Recognition of a phosphatase domain surface by a minibinder

The surface covered by the binder consisted of an exposed β-strand, the loop leading into it and a neighbouring helix bearing both nonpolar and charged side chains. It belonged to a tyrosine specific protein phosphatases domain-containing protein from an Acidobacteriota bacterium, and the binder was a 77-residue miniprotein. All structures and effects on binding described here were predicted by computation, and none was measured.

Target sequence: MSARWRFQGSSRAGRFLYSNRVRWENNGHACVYRAGRPVTKIWERLYLGSLKDAVQLARSNPRRIATVISLCRQKAVPRAPKIIYIQIPIPDAAPISAQKLEDILYAIAIGVRRGSVLVHCREGMNRSPILVAAWMDRSGYAEIDKALSEIAKLRDLAPSRALLTSVRDLLRE

Starting binder: MSAEVFPILDPVEENGGKYPYTMYIFVYGAEEPIRIFLHKDGGYTVITEEGEKDFDEDTTFDDVLENALEFADKILS

In the starting model, the binder's first strand paired with the target strand, Y24 and F26 forming backbone hydrogen bonds with target Q87 and Y85. The binder's second helix laid F61, L65, L69, A72 and L76 across the target helix and target I84, while its E66 and D73 formed salt bridges with target R113 and R114. Binder Y21 and Y44 were hydrogen-bonded to target D103 and Q99, respectively. Each round applied one substitution to the running best, initially this design.

Round 1. I8M, in the binder's N-terminal loop, left predicted binding essentially unchanged. The isoleucine had rested on target P95, I96 and S97, whereas the methionine found no stable partner, and the hydrogen bond from binder Y21 to target D103 also disappeared. That these losses were tolerated suggests that this placement of the loop contributed little. The starting design remained the running best.

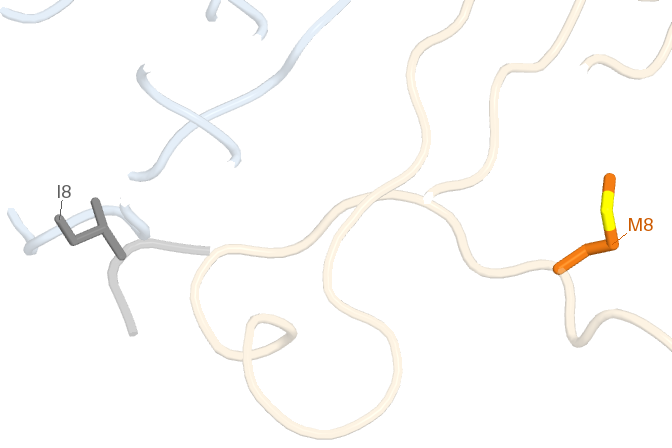
I8M, with the old binder laid onto the new pose, the old side chain gray and the new one orange; target residues, blue in close-ups, are too distant to appear here. Only one of the repeated predictions is pictured each time, with dashes for its possible hydrogen bonds; only those that persist from model to model count as bonds in the text.

Round 2. With D62E, in the binder's second helix, the modelled interaction got stronger. The aspartate had lain against target Y106; the glutamate lay against I110 and formed a salt bridge with target R113. Its extra methylene probably brought the carboxylate within reach of the arginine. The pose also shifted, giving binder E4 packing and a salt bridge with target K75 and bringing binder V5 against target R73, so the gain may not have been wholly local. D62E was carried forward.

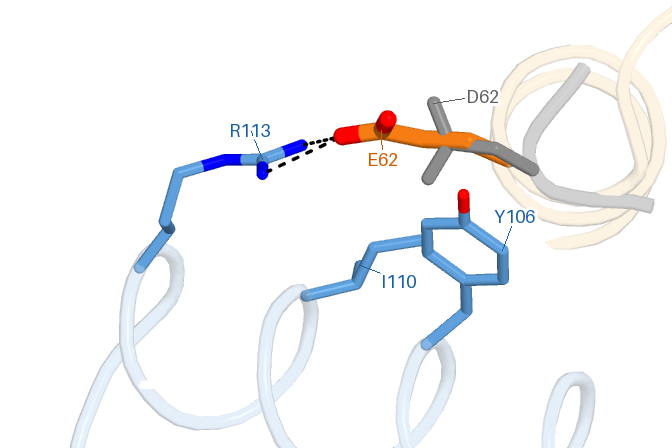
D62E with target Y106, I110 and R113.

Round 3. L69Q, further along the same helix, came out far behind in the prediction. The leucine had contacted target I84 and R114, spanning the target's strand and helix. The variant could not be placed reliably on the target, so its contacts are unknown. A likely explanation is that a polar amide was poorly suited to a space lined by an isoleucine and the hydrocarbon stem of an arginine. Leucine was retained.

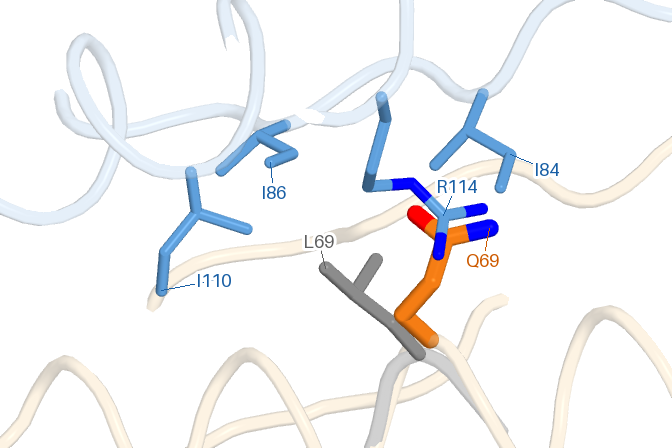
L69Q laid onto the earlier design's pose, with target I84, I86, I110 and R114.

Round 4. E4Y, near the binder's N-terminus, finished about level with the running best in the prediction. The glutamate had engaged target K75 through a backbone hydrogen bond, packing and a salt bridge, while the tyrosine only grazed target V77. As the pose shifted, binder V5 left target R73 and binder I8 left target I90 and P91. These loop contacts, the charge pair included, were apparently dispensable. The substitution was not adopted.

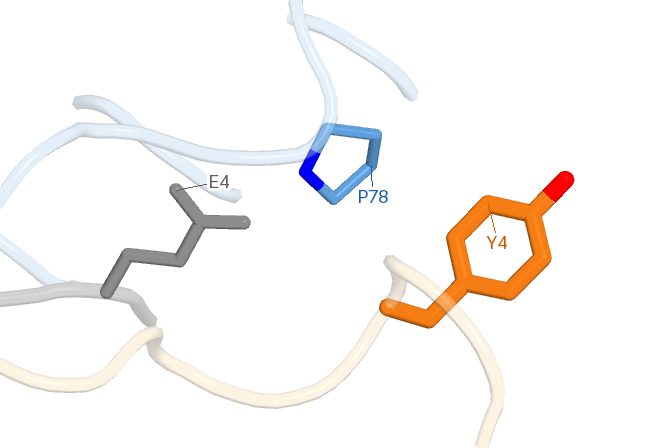
E4Y beside target P78, with the old binder superposed on the new pose.

Round 5. The modelled interface improved greatly with L38V, in the binder's second strand. Both leucine and valine touched target Q99, and elsewhere binder E4 lost its packing and salt bridge with target K75, and binder V5 its contact with target R73. The contacts do not explain the gain. Valine is smaller and generally favors β-strands, so it may have steadied the binder's sheet or eased its approach to the target helix. L38V joined D62E in the running best.

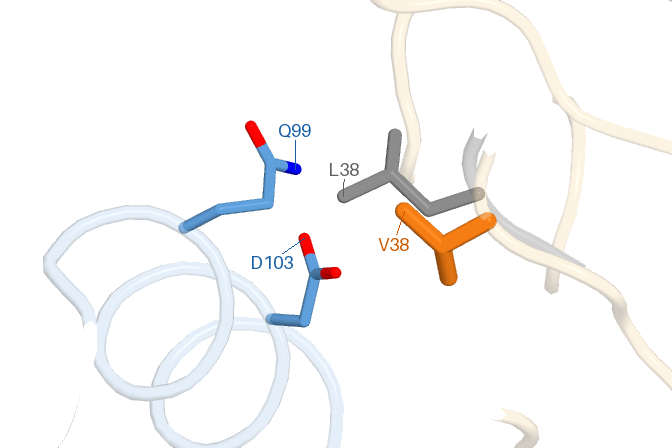
L38V with target Q99 and D103.

Round 6. F6M, in the N-terminal loop, made no appreciable difference to predicted binding. The phenylalanine had leaned on target V77, and the methionine settled against target K75 and Q87 instead. One nonpolar side chain seems to have replaced another with different contacts of similar worth. Phenylalanine stayed.

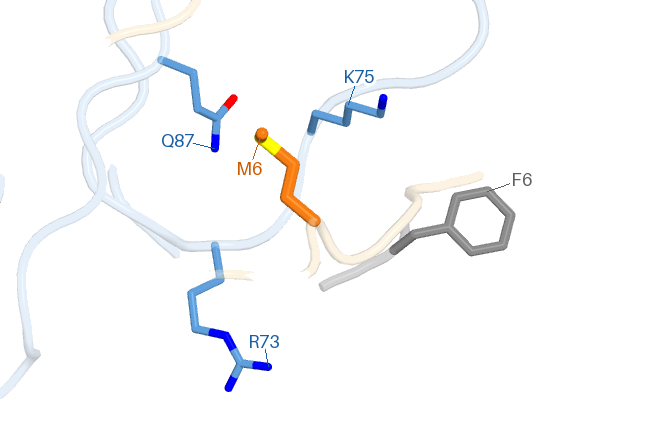
F6M with target R73, K75 and Q87, the old binder overlaid on the new pose.

Round 7. L69I, in the second helix, reduced predicted binding. The isoleucine preserved the contact with target R114 but lost the one that leucine made with target I84. Isoleucine has the same volume but branches closer to the backbone, which may have kept it from reaching the target strand. Together with round 3, this suggests that the site required leucine's shape as well as its nonpolar character. L69 was kept.

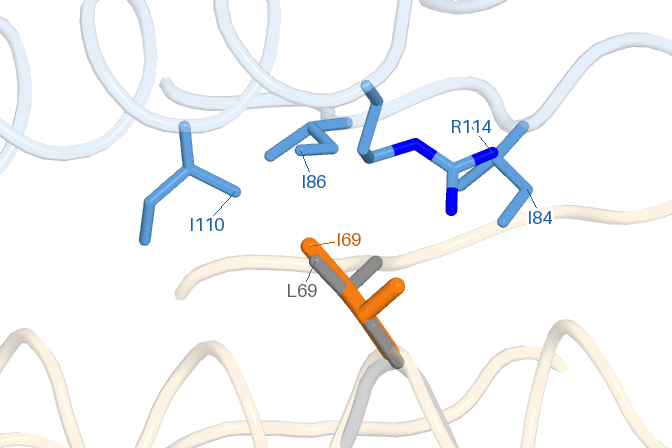
L69I among target I84, I86, I110 and R114.

Round 8. The modelled interaction got weaker with P7R, in the N-terminal loop. The proline had made only glancing contact with target R73 and Q74; the arginine made no lasting contact, and neighbouring binder I8 came away from target R73. Proline may have helped by restricting the loop's backbone, and a positive charge may also have been unwelcome near target R73 and K75. The variant was discarded.

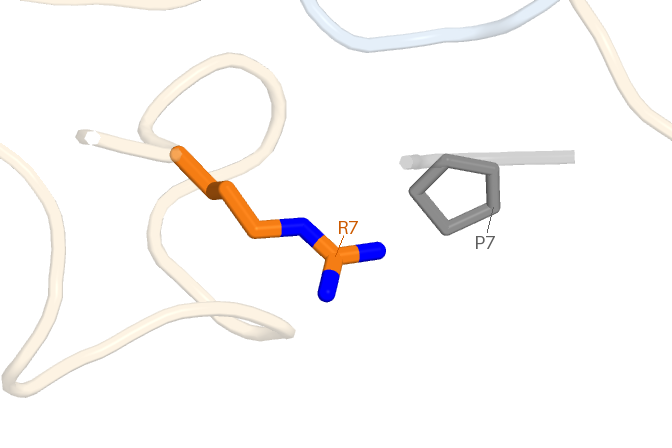
P7R, with the old binder laid onto the new pose and no target residue near enough to be drawn.

Round 9. F26V, in the binder's first strand, came out behind in the prediction. The backbone hydrogen bond with target Y85 survived, but where the ring had covered target K75, R79 and Q87, the valine reached only R79. A new hydrogen bond from binder Y21 to the backbone of target Q99 did not make up the difference. The smaller side chain probably left too much of this patch uncovered, and it was not carried forward.

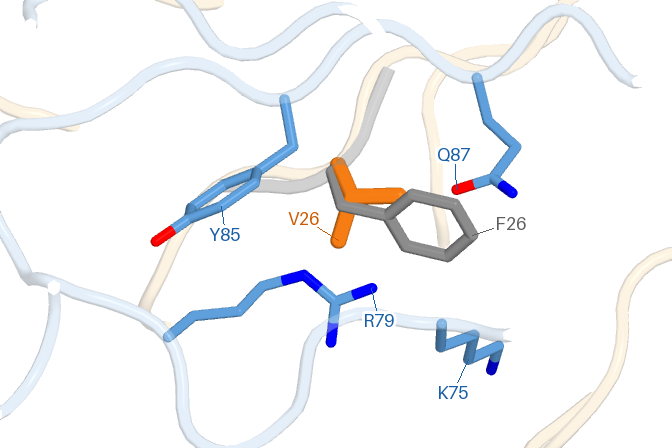
F26V with target K75, R79, Y85 and Q87.

Round 10. With F26M, at the same position, the modelled interface deteriorated. The methionine kept the backbone bond and touched target K75, R79, Y85 and Q87. Elsewhere, binder E13 and Y19 gained contacts with target R73 and Q99, respectively, and binder I8 lost its contact with R73. Reach alone was evidently insufficient. Both results at this position fit the idea that a flat, rigid ring supports the target's long side chains better than a short or flexible group. F26 remained.

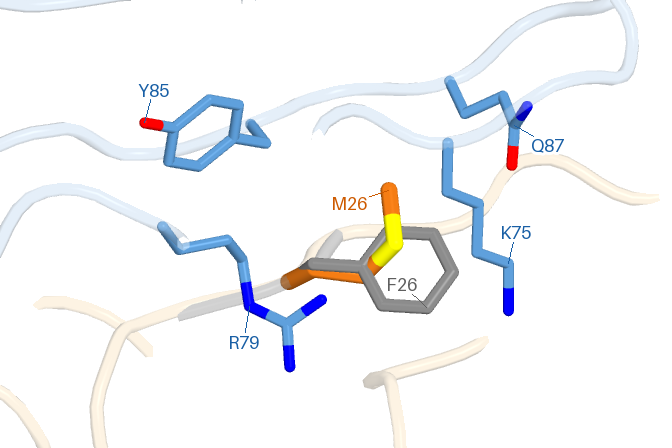
F26M with target K75, R79, Y85 and Q87.

Round 11. Predicted binding was reduced by I25M, also in the first strand. The isoleucine had merely brushed target I84, Y85 and I86, whereas the methionine sat against I84 and I86, so closer contact gave no clue to the loss. The β-branched isoleucine may have been better at holding the strand in shape for pairing. The running best did not change.

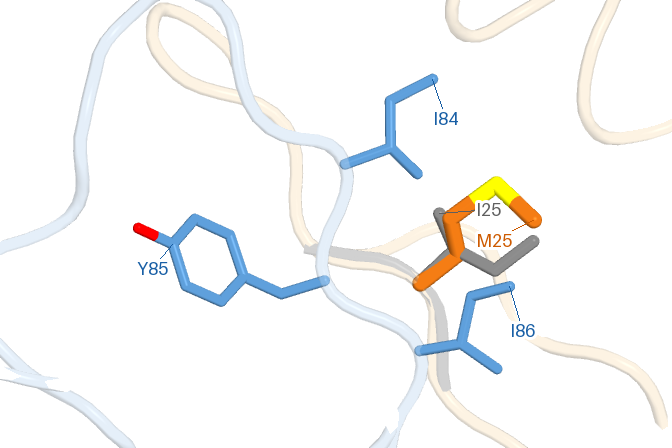
I25M opposite target I84, Y85 and I86.

Round 12. Y21Q, in the loop before the first strand, weakened the modelled interaction. The tyrosine had lain against target K100 and D103 and formed a hydrogen bond with D103, while the glutamine scarcely reached K100. Although glutamine can donate hydrogen bonds, it was probably too short to replace the ring and its hydroxyl. A new contact between binder F6 and target R122 did not compensate, and tyrosine was retained.

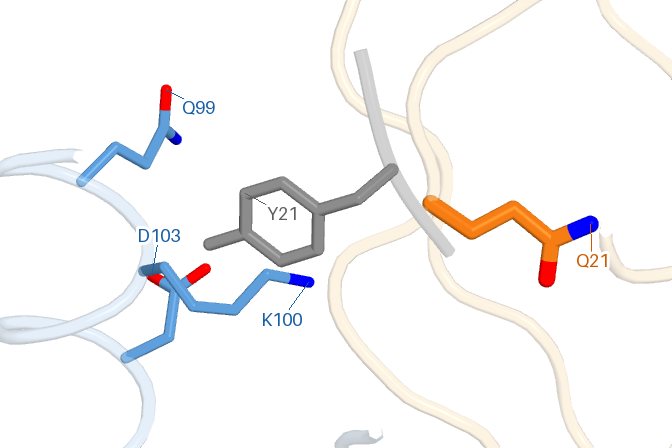
Y21Q with target Q99, K100 and D103.

Round 13. F61A, in the second helix, came out ahead in the prediction. The alanine still contacted target D103 and Y106, as the phenylalanine had, and binder Y21 gained hydrogen bonds to the backbone of target Q99 and K100. Removing the bulky ring may have let this part of the binder seat more closely, and alanine's preference for helices may also have helped. F61A was added to L38V/D62E.

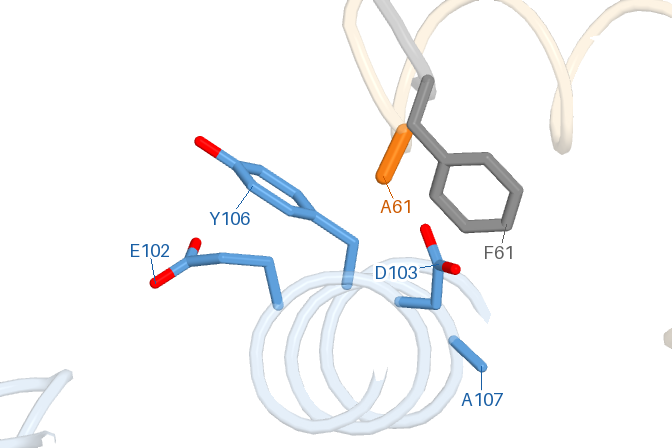
F61A with target E102, D103, Y106 and A107.

Round 14. Y21R, in the loop before the first strand, reduced predicted binding sharply. The arginine touched target Q99 and formed a salt bridge with target D103, but gave up the tyrosine's packing on K100 and its hydrogen bonds to the target backbone. Binder Y44 lost its hydrogen bond to Q99, and binder F6 replaced L9 against target K75. As with glutamine, the tyrosine's particular geometry appeared hard to replace, even with a complementary charge. The substitution was rejected.

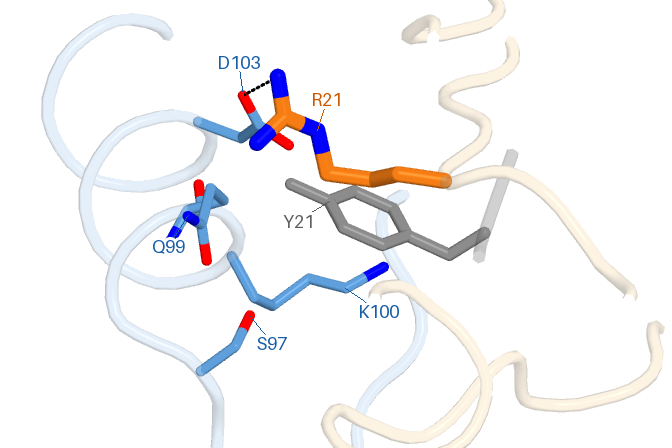
Y21R with target S97, Q99, K100 and D103.

Round 15. P11D, in the binder's first helix, improved predicted binding. The proline had only skimmed target R73 and the aspartate had no consistent partner, so direct contacts do not account for the result. Longer-range attraction to the basic target loop, or a change in the binder's local backbone, could have contributed. P11D was kept.

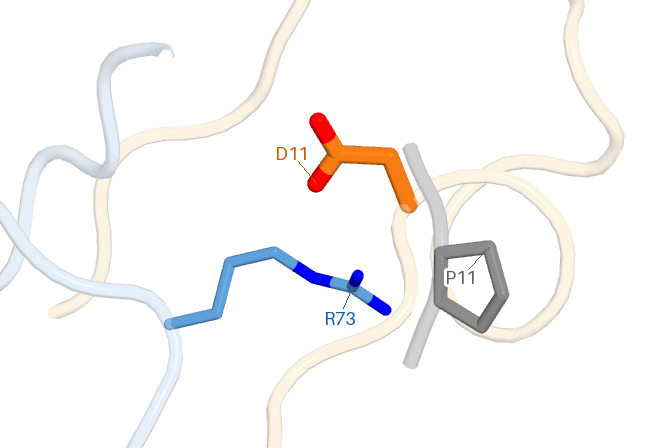
P11D near target R73.

The best design overall was P11D/L38V/F61A/D62E, which came out far ahead of the starting binder in the prediction and had a confidently modelled interface.

Final binder: MSAEVFPILDDVEENGGKYPYTMYIFVYGAEEPIRIFVHKDGGYTVITEEGEKDFDEDTTAEDVLENALEFADKILS

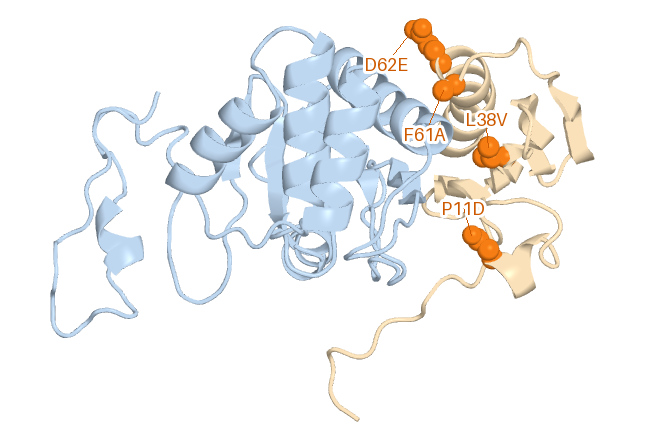
The final complex, with the target pale blue, the binder pale orange and the side chains that differ from the start shown as orange spheres.

Against this target, the predictions favored a binder that paired its backbone with target Y85 and Q87 and covered the surface on both sides of that strand. On the pairing strand, they preferred an aromatic ring at binder position 26, against target K75 and R79, and isoleucine over methionine at 25. On the binder helix, they favored leucine at 69 against target I84, a small residue at 61 against target D103 and Y106, and glutamate at 62 to reach target R113. Binder L65, L76, E66 and D73 supplied further packing and salt bridges but were never varied. Around target Q99, K100 and D103, the preference was for tyrosine at binder position 21 and a compact valine at 38.

The binder's N-terminal segment, which finally formed backbone hydrogen bonds with target R73 and K75, tolerated the substitutions tried at 4, 6 and 8, but fared better in the models with proline at 7 and aspartate at 11. The predictions argued most strongly against glutamine at binder position 69 and arginine at 21. They also disfavored isoleucine at 69, glutamine at 21, arginine at 7 and loss of the ring at 26.